# Tuning an antibody Fv against a Pseudomonadaceae MmgE/PrpD family protein

Target, an MmgE/PrpD family protein from Pseudomonadaceae: MQFDPNTAIVKAVELTTAHLTKPDMQLLQSLADQYAASSVPPTVMAHLYGAVIAIGALTVEAIKAAGCSSQLGAILDGCLRDGEVMYLAFDSTGPFVEGLEEFDW

Starting Fv: VH: EVQLVESGGGLVQPGGSLRLSCAASGFDFDWHFMDWVRQAPGKGLEWVADVLPRKDVTIYNQRFKGRFTLSVDRSKNTLYLQMNSLRAEDTAVYYCARGGPLGSYFKYWGQGTLVTVSS VL: DIQMTQSPSSLSASVGDRVTITCKASQDIYKRLAWYQQKPGKAPKLLIYSASRLQTGVPSRFSGSGSGTDFTLTISSLQPEDFATYYCQQYRYKPWTFGQGTKVEIK

HC and LC mark the binder's heavy and light chains, numbered sequentially along each chain rather than by an antibody scheme. All structures and binding effects here were computed and would need testing at the bench.

The site on the target combined a strand carrying E14 and T16, helical residues between T17 and Q29, and loops around L48 and Y49, S92 to F96, and E102 to W105. In the starting model, HC faced the helical residues, the target's L48 loop and its terminal D104 and W105. LC mainly covered target E14, T93, F96 and E102. Each design was made from the current lead, the best binder up to that point, and compared with it.

## 1. LC R53K

The binder bearing LC R53K was predicted to underperform the starting Fv, which remained the current lead. In CDR-L2, the arginine had rested against target F96 and formed a salt bridge with target E102.

The lysine variant could not be placed reliably on the target, so its contacts are unknown. Lysine kept the positive charge, which suggests that arginine's reach or its flat guanidinium group mattered beside the aromatic ring.

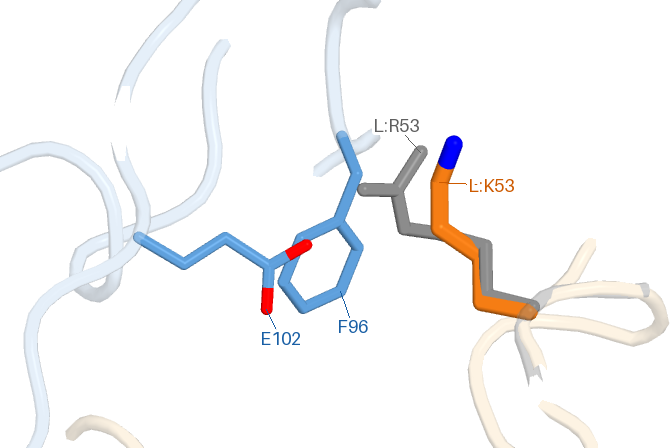
LC R53K, overlaid on the earlier design's pose, with the old side chain in gray, the new one in orange and target F96 and E102 in blue. The close-ups each come from a single predicted structure, whose polar contacts are dashed; the text follows the consensus of the predictions, so the two can differ.

## 2. HC F33W

With HC F33W present, the binder's modelled hold on the target tightened. The phenylalanine in CDR-H1 had packed against target L48 and Y49. Tryptophan kept that packing and added a hydrogen bond to the backbone of target L48.

The indole NH offers a donor that phenylalanine lacks, so the gain plausibly came from pairing a polar anchor with a broad hydrophobic face. This design became the current lead.

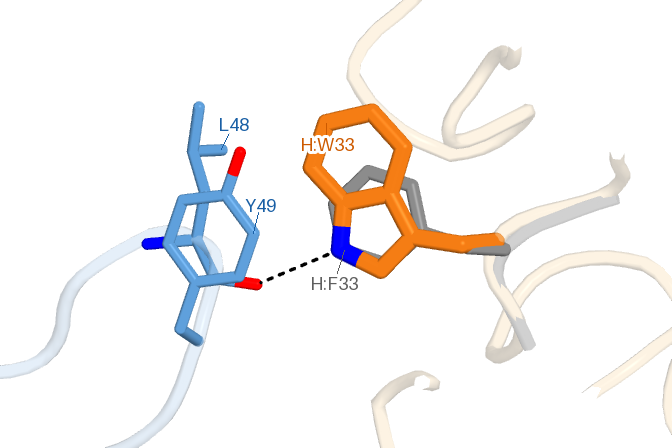
HC F33W beside target L48 and Y49.

## 3. HC P101Y

The predicted consequence of HC P101Y was weakened binding, and the mutation was dropped. The CDR-H3 proline had nestled against target T17, A18 and W105, with a backbone hydrogen bond to T17. Tyrosine retained that bond and the contact with target W105, but traded packing on target T17 and A18 for M25.

Elsewhere, HC H32 stopped packing against target W105, and HC Y105 against target F96. The larger ring may have fitted only by disturbing these aromatic contacts.

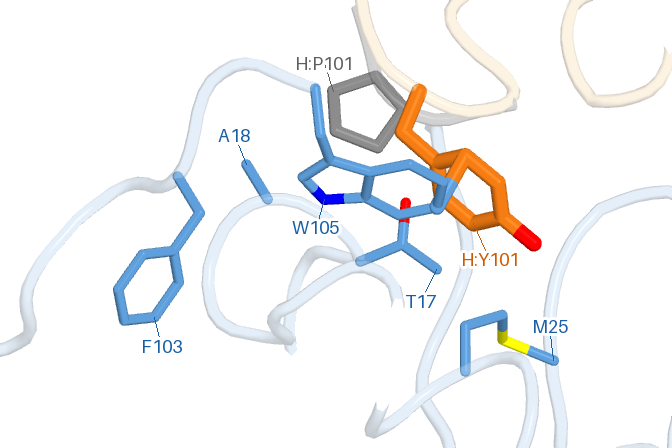
HC P101Y with target T17, A18, M25, F103 and W105.

## 4. HC D28R

Judged against the current lead, HC D28R conferred greatly diminished predicted binding and was not kept. The aspartate in CDR-H1 had lain against target K22 and formed a salt bridge with it.

No dependable bound arrangement emerged for the arginine variant. The likeliest explanation is charge reversal, which would remove an attraction and put a positive group next to the target's lysine.

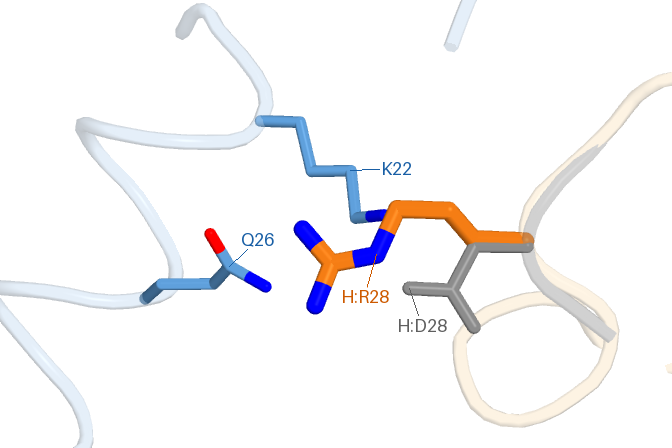
HC D28R, overlaid on the earlier design's pose, near target K22 and Q26.

## 5. HC H32W

The binder carrying HC H32W fell far short of the current lead in the predictions, so histidine stayed. This CDR-H1 residue had packed against target W105 and hydrogen-bonded to its backbone.

With tryptophan, the placement of the binder was too uncertain to read contacts from. The space beside target W105 may suit a compact ring and be too tight for an indole.

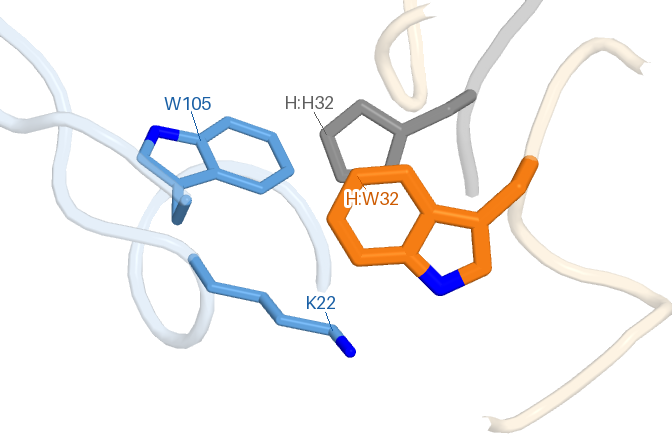
HC H32W with target K22 and W105.

## 6. HC L102R

With HC L102R in place, the binder's hold was predicted to loosen, and the current lead was unchanged. The CDR-H3 leucine had contacted target M25 and Y49 while its backbone hydrogen-bonded to target S92. Arginine instead lay against target T17 and W105 and hydrogen-bonded to T17. Neighboring HC P101 lost its packing on target T17.

A long, charged side chain probably paid too much for shedding water in this fairly hydrophobic part of the site.

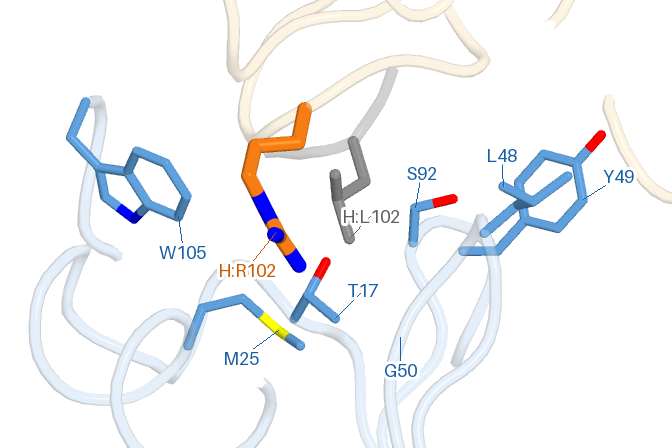
HC L102R among target T17, M25, L48, Y49, S92 and W105.

## 7. HC S104L

HC S104L resulted in weaker computed binding and was set aside. In the current lead, this CDR-H3 serine hydrogen-bonded to both the backbone and the side chain of target S92. Leucine gave up those bonds for contact with target Y49, and HC P101 again lost its packing on target T17.

The added hydrophobic contact apparently could not replace the close polar pairing that a small, hydroxyl-bearing residue allowed.

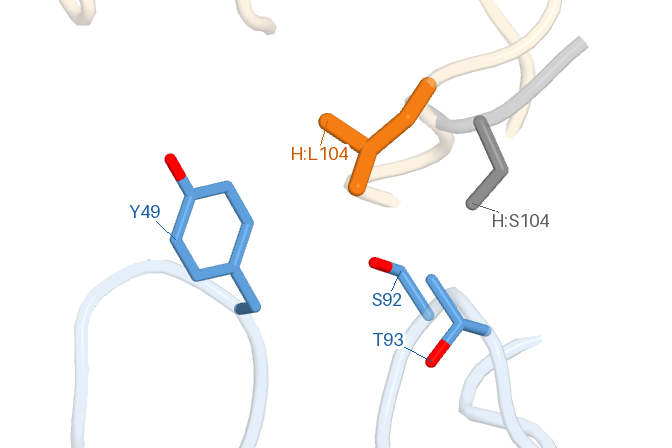
HC S104L beside target Y49, S92 and T93.

## 8. HC L102P

Compared with the current lead, HC L102P conferred improved predicted binding. Proline left behind the leucine's contacts with target M25, Y49 and S92 and settled against target A18 and W105. HC P101 stopped packing on target T17 and A18, and HC R54 lost its hydrogen bond to target Q29.

Given these losses, the contacts alone do not explain the gain. Adjacent prolines may have stiffened CDR-H3 in a suitable shape, and proline reached target W105 without the bulk and charge of the arginine tried earlier. The current lead became HC F33W + HC L102P.

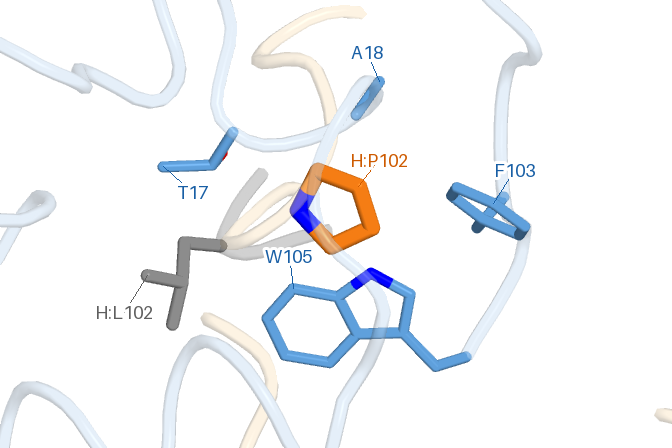
HC L102P, with the earlier binder overlaid on the variant's pose, near target T17, A18, F103 and W105.

## 9. HC P102H

The binder bearing HC P102H was predicted to underperform the current lead by a wide margin, so proline was retained. Histidine preserved the packing against target A18 and W105 and added hydrogen bonds to target W105 and the backbones of target A18 and F103.

However, HC W33 lost its bond to the backbone of target L48, and HC S104 lost a bond to target S92. Accommodating histidine, or losing proline's rigidity, may have shifted the binder. New local hydrogen bonds did not guarantee a better interface overall.

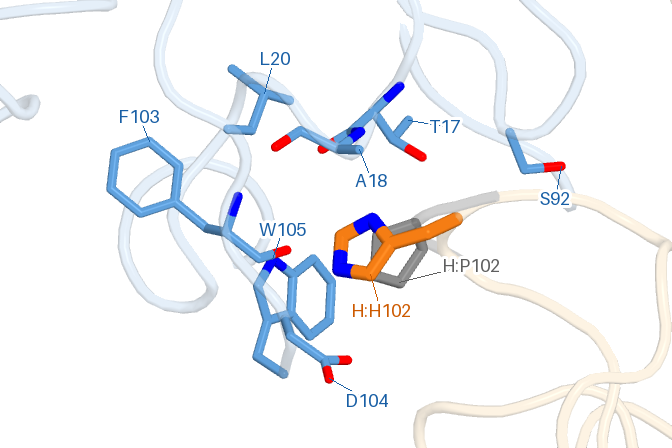
HC P102H among target T17, A18, S92, F103 and W105.

## 10. LC K94I

Once LC K94I was introduced, the modelled hold on the target loosened sharply, and the mutation was discarded. The CDR-L3 lysine had both packed against target Y49 and hydrogen-bonded to it, whereas isoleucine could only pack. HC I59 and LC W96 came into contact with the same tyrosine, while HC L52 lost contact with target L48.

Extra nonpolar contact around target Y49 seemed a poor substitute for a flexible side chain with a polar tip.

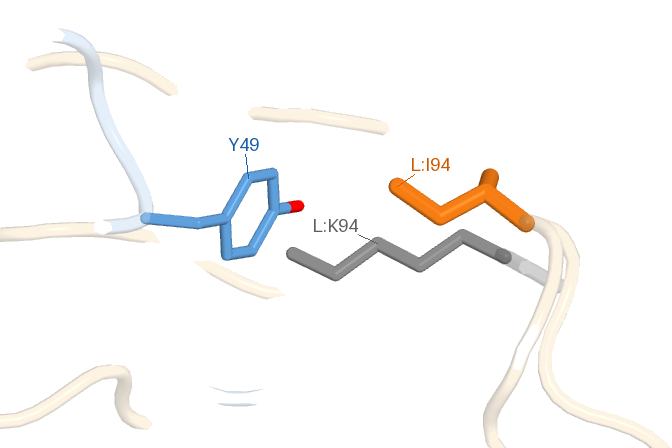
LC K94I next to target Y49.

## 11. LC S50K

The computed consequence of LC S50K was weakened binding, which left the current lead in place. Serine in CDR-L2 had touched target F96. Lysine kept that contact and extended to target P95, and HC Y108 gained packing against target D104.

These contacts do not account for the decline. One possibility is that another positive charge was unfavorable close to LC R32 and LC R53, on a nonpolar stretch of the target.

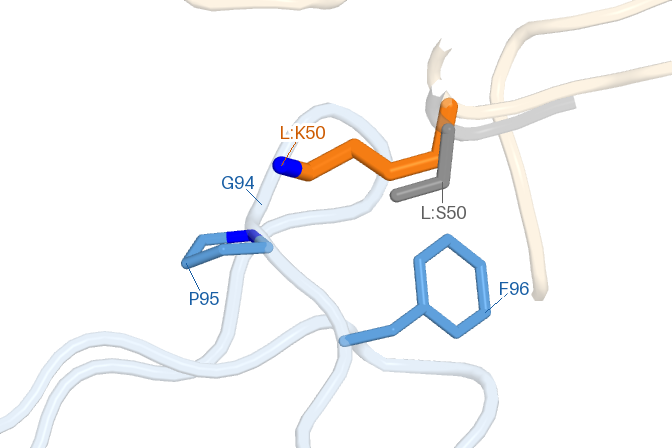
LC S50K with target G94, P95 and F96.

## 12. HC G103T

Judged against the current lead, HC G103T conferred better predicted binding. The CDR-H3 glycine had only grazed target S92, while threonine lightly brushed target T16, T17, A18, S92 and F96. HC Y108 gained packing on target D104, and HC H32 lost its hydrogen bond to the backbone of target W105.

No strong new contact at the mutated position explained the result. A small side chain may have filled a gap or restrained a backbone that glycine left flexible. The current lead became HC F33W + HC L102P + HC G103T.

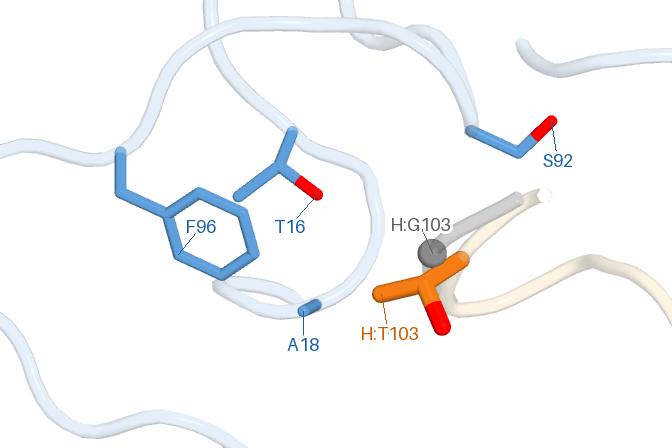
HC G103T among target T16, A18, S92 and F96.

## 13. HC T103S

The binder carrying HC T103S performed about like the current lead in the predictions, and threonine was kept. Serine made the same glancing contacts with target T16, T17, A18, S92 and F96.

Threonine's methyl group therefore appeared dispensable. The advantage over glycine probably lay in something both residues share, such as a small polar side chain or reduced backbone freedom.

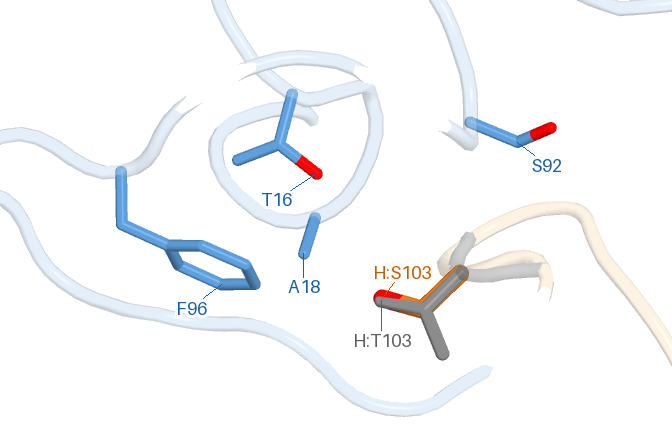
HC T103S among target T16, A18, S92 and F96.

## 14. LC R32H

With LC R32H present, the binder's hold was predicted to loosen greatly, so arginine stayed. In CDR-L1, it had formed a salt bridge with target E14, packed against target T93 and hydrogen-bonded to that threonine's backbone and side chain. Histidine kept only the packing and the bond to the backbone.

Shorter and mostly uncharged at neutral pH, histidine is a poor stand-in for arginine opposite a glutamate. The missing salt bridge was probably a major part of the loss.

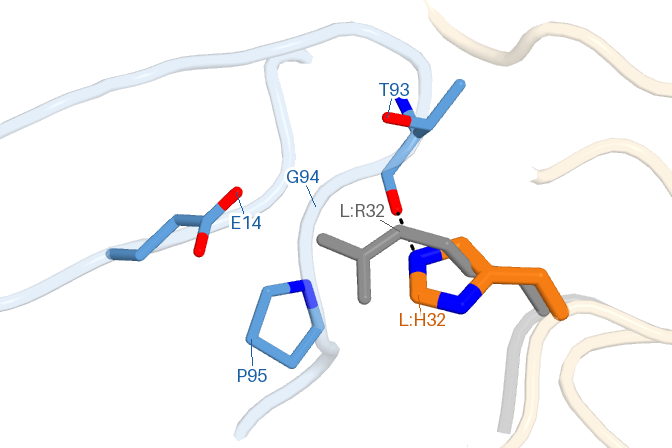
LC R32H with target E14, T93, G94 and P95.

## 15. LC Y91W

The predicted consequence of LC Y91W was roughly preserved binding, and the mutation was not carried forward. The CDR-L3 tyrosine had rested on target T93, and tryptophan reached target F96 as well. HC S104 gained a hydrogen bond to the backbone of target S92. LC R32 picked up packing on target G94 and P95 but lost its bond to the side chain of target T93.

The gains and the loss may have offset each other, leaving a position that tolerated either aromatic residue.

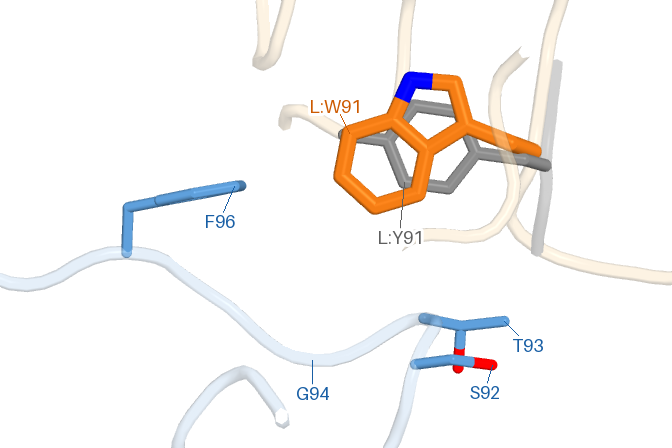
LC Y91W beside target S92, T93, G94 and F96.

## The final lead

The best design overall was HC F33W + HC L102P + HC G103T. It was predicted to bind far better than the starting Fv, and its interface was modelled with confidence.

Final sequence: VH: EVQLVESGGGLVQPGGSLRLSCAASGFDFDWHWMDWVRQAPGKGLEWVADVLPRKDVTIYNQRFKGRFTLSVDRSKNTLYLQMNSLRAEDTAVYYCARGGPPTSYFKYWGQGTLVTVSS VL: DIQMTQSPSSLSASVGDRVTITCKASQDIYKRLAWYQQKPGKAPKLLIYSASRLQTGVPSRFSGSGSGTDFTLTISSLQPEDFATYYCQQYRYKPWTFGQGTKVEIK

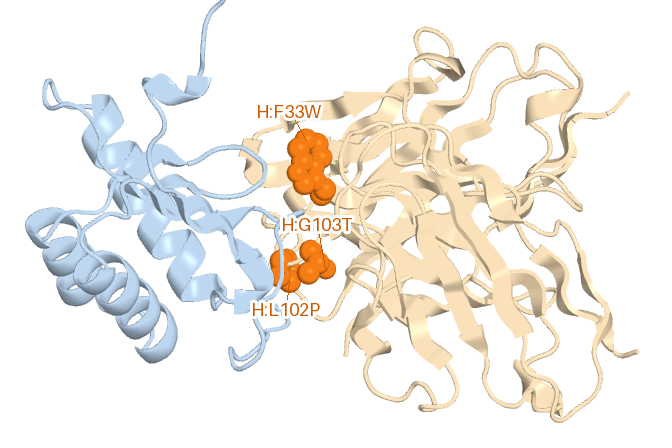
The whole final complex, with the target in pale blue, the binder in pale orange and the side chains from HC F33W + HC L102P + HC G103T as orange spheres.

## What this target wants from a binder

The predictions favored a compact CDR-H3: prolines at HC 101 and 102 against target W105, threonine or serine at HC 103, and serine at HC 104 pairing with target S92. They also favored tryptophan at HC 33, which both packed against and hydrogen-bonded to the target's L48 loop, but the smaller histidine at HC 32.

Around this core, the preferred models matched the target's charges. HC D28 met target K22, LC R32 met target E14, and LC R53 met target E102. HC R98 and HC K107 paired with target D104, though neither was varied. LC K94 gave target Y49 a polar partner, and LC 91 accepted tyrosine or tryptophan.

The predictions argued against bulky replacements at HC 32, 101, 102 and 104, positive charge at HC 28 or LC 50, shorter substitutes for the arginines at LC 32 and 53, and trading hydrogen bonds to target Y49 or S92 for hydrophobic contact alone.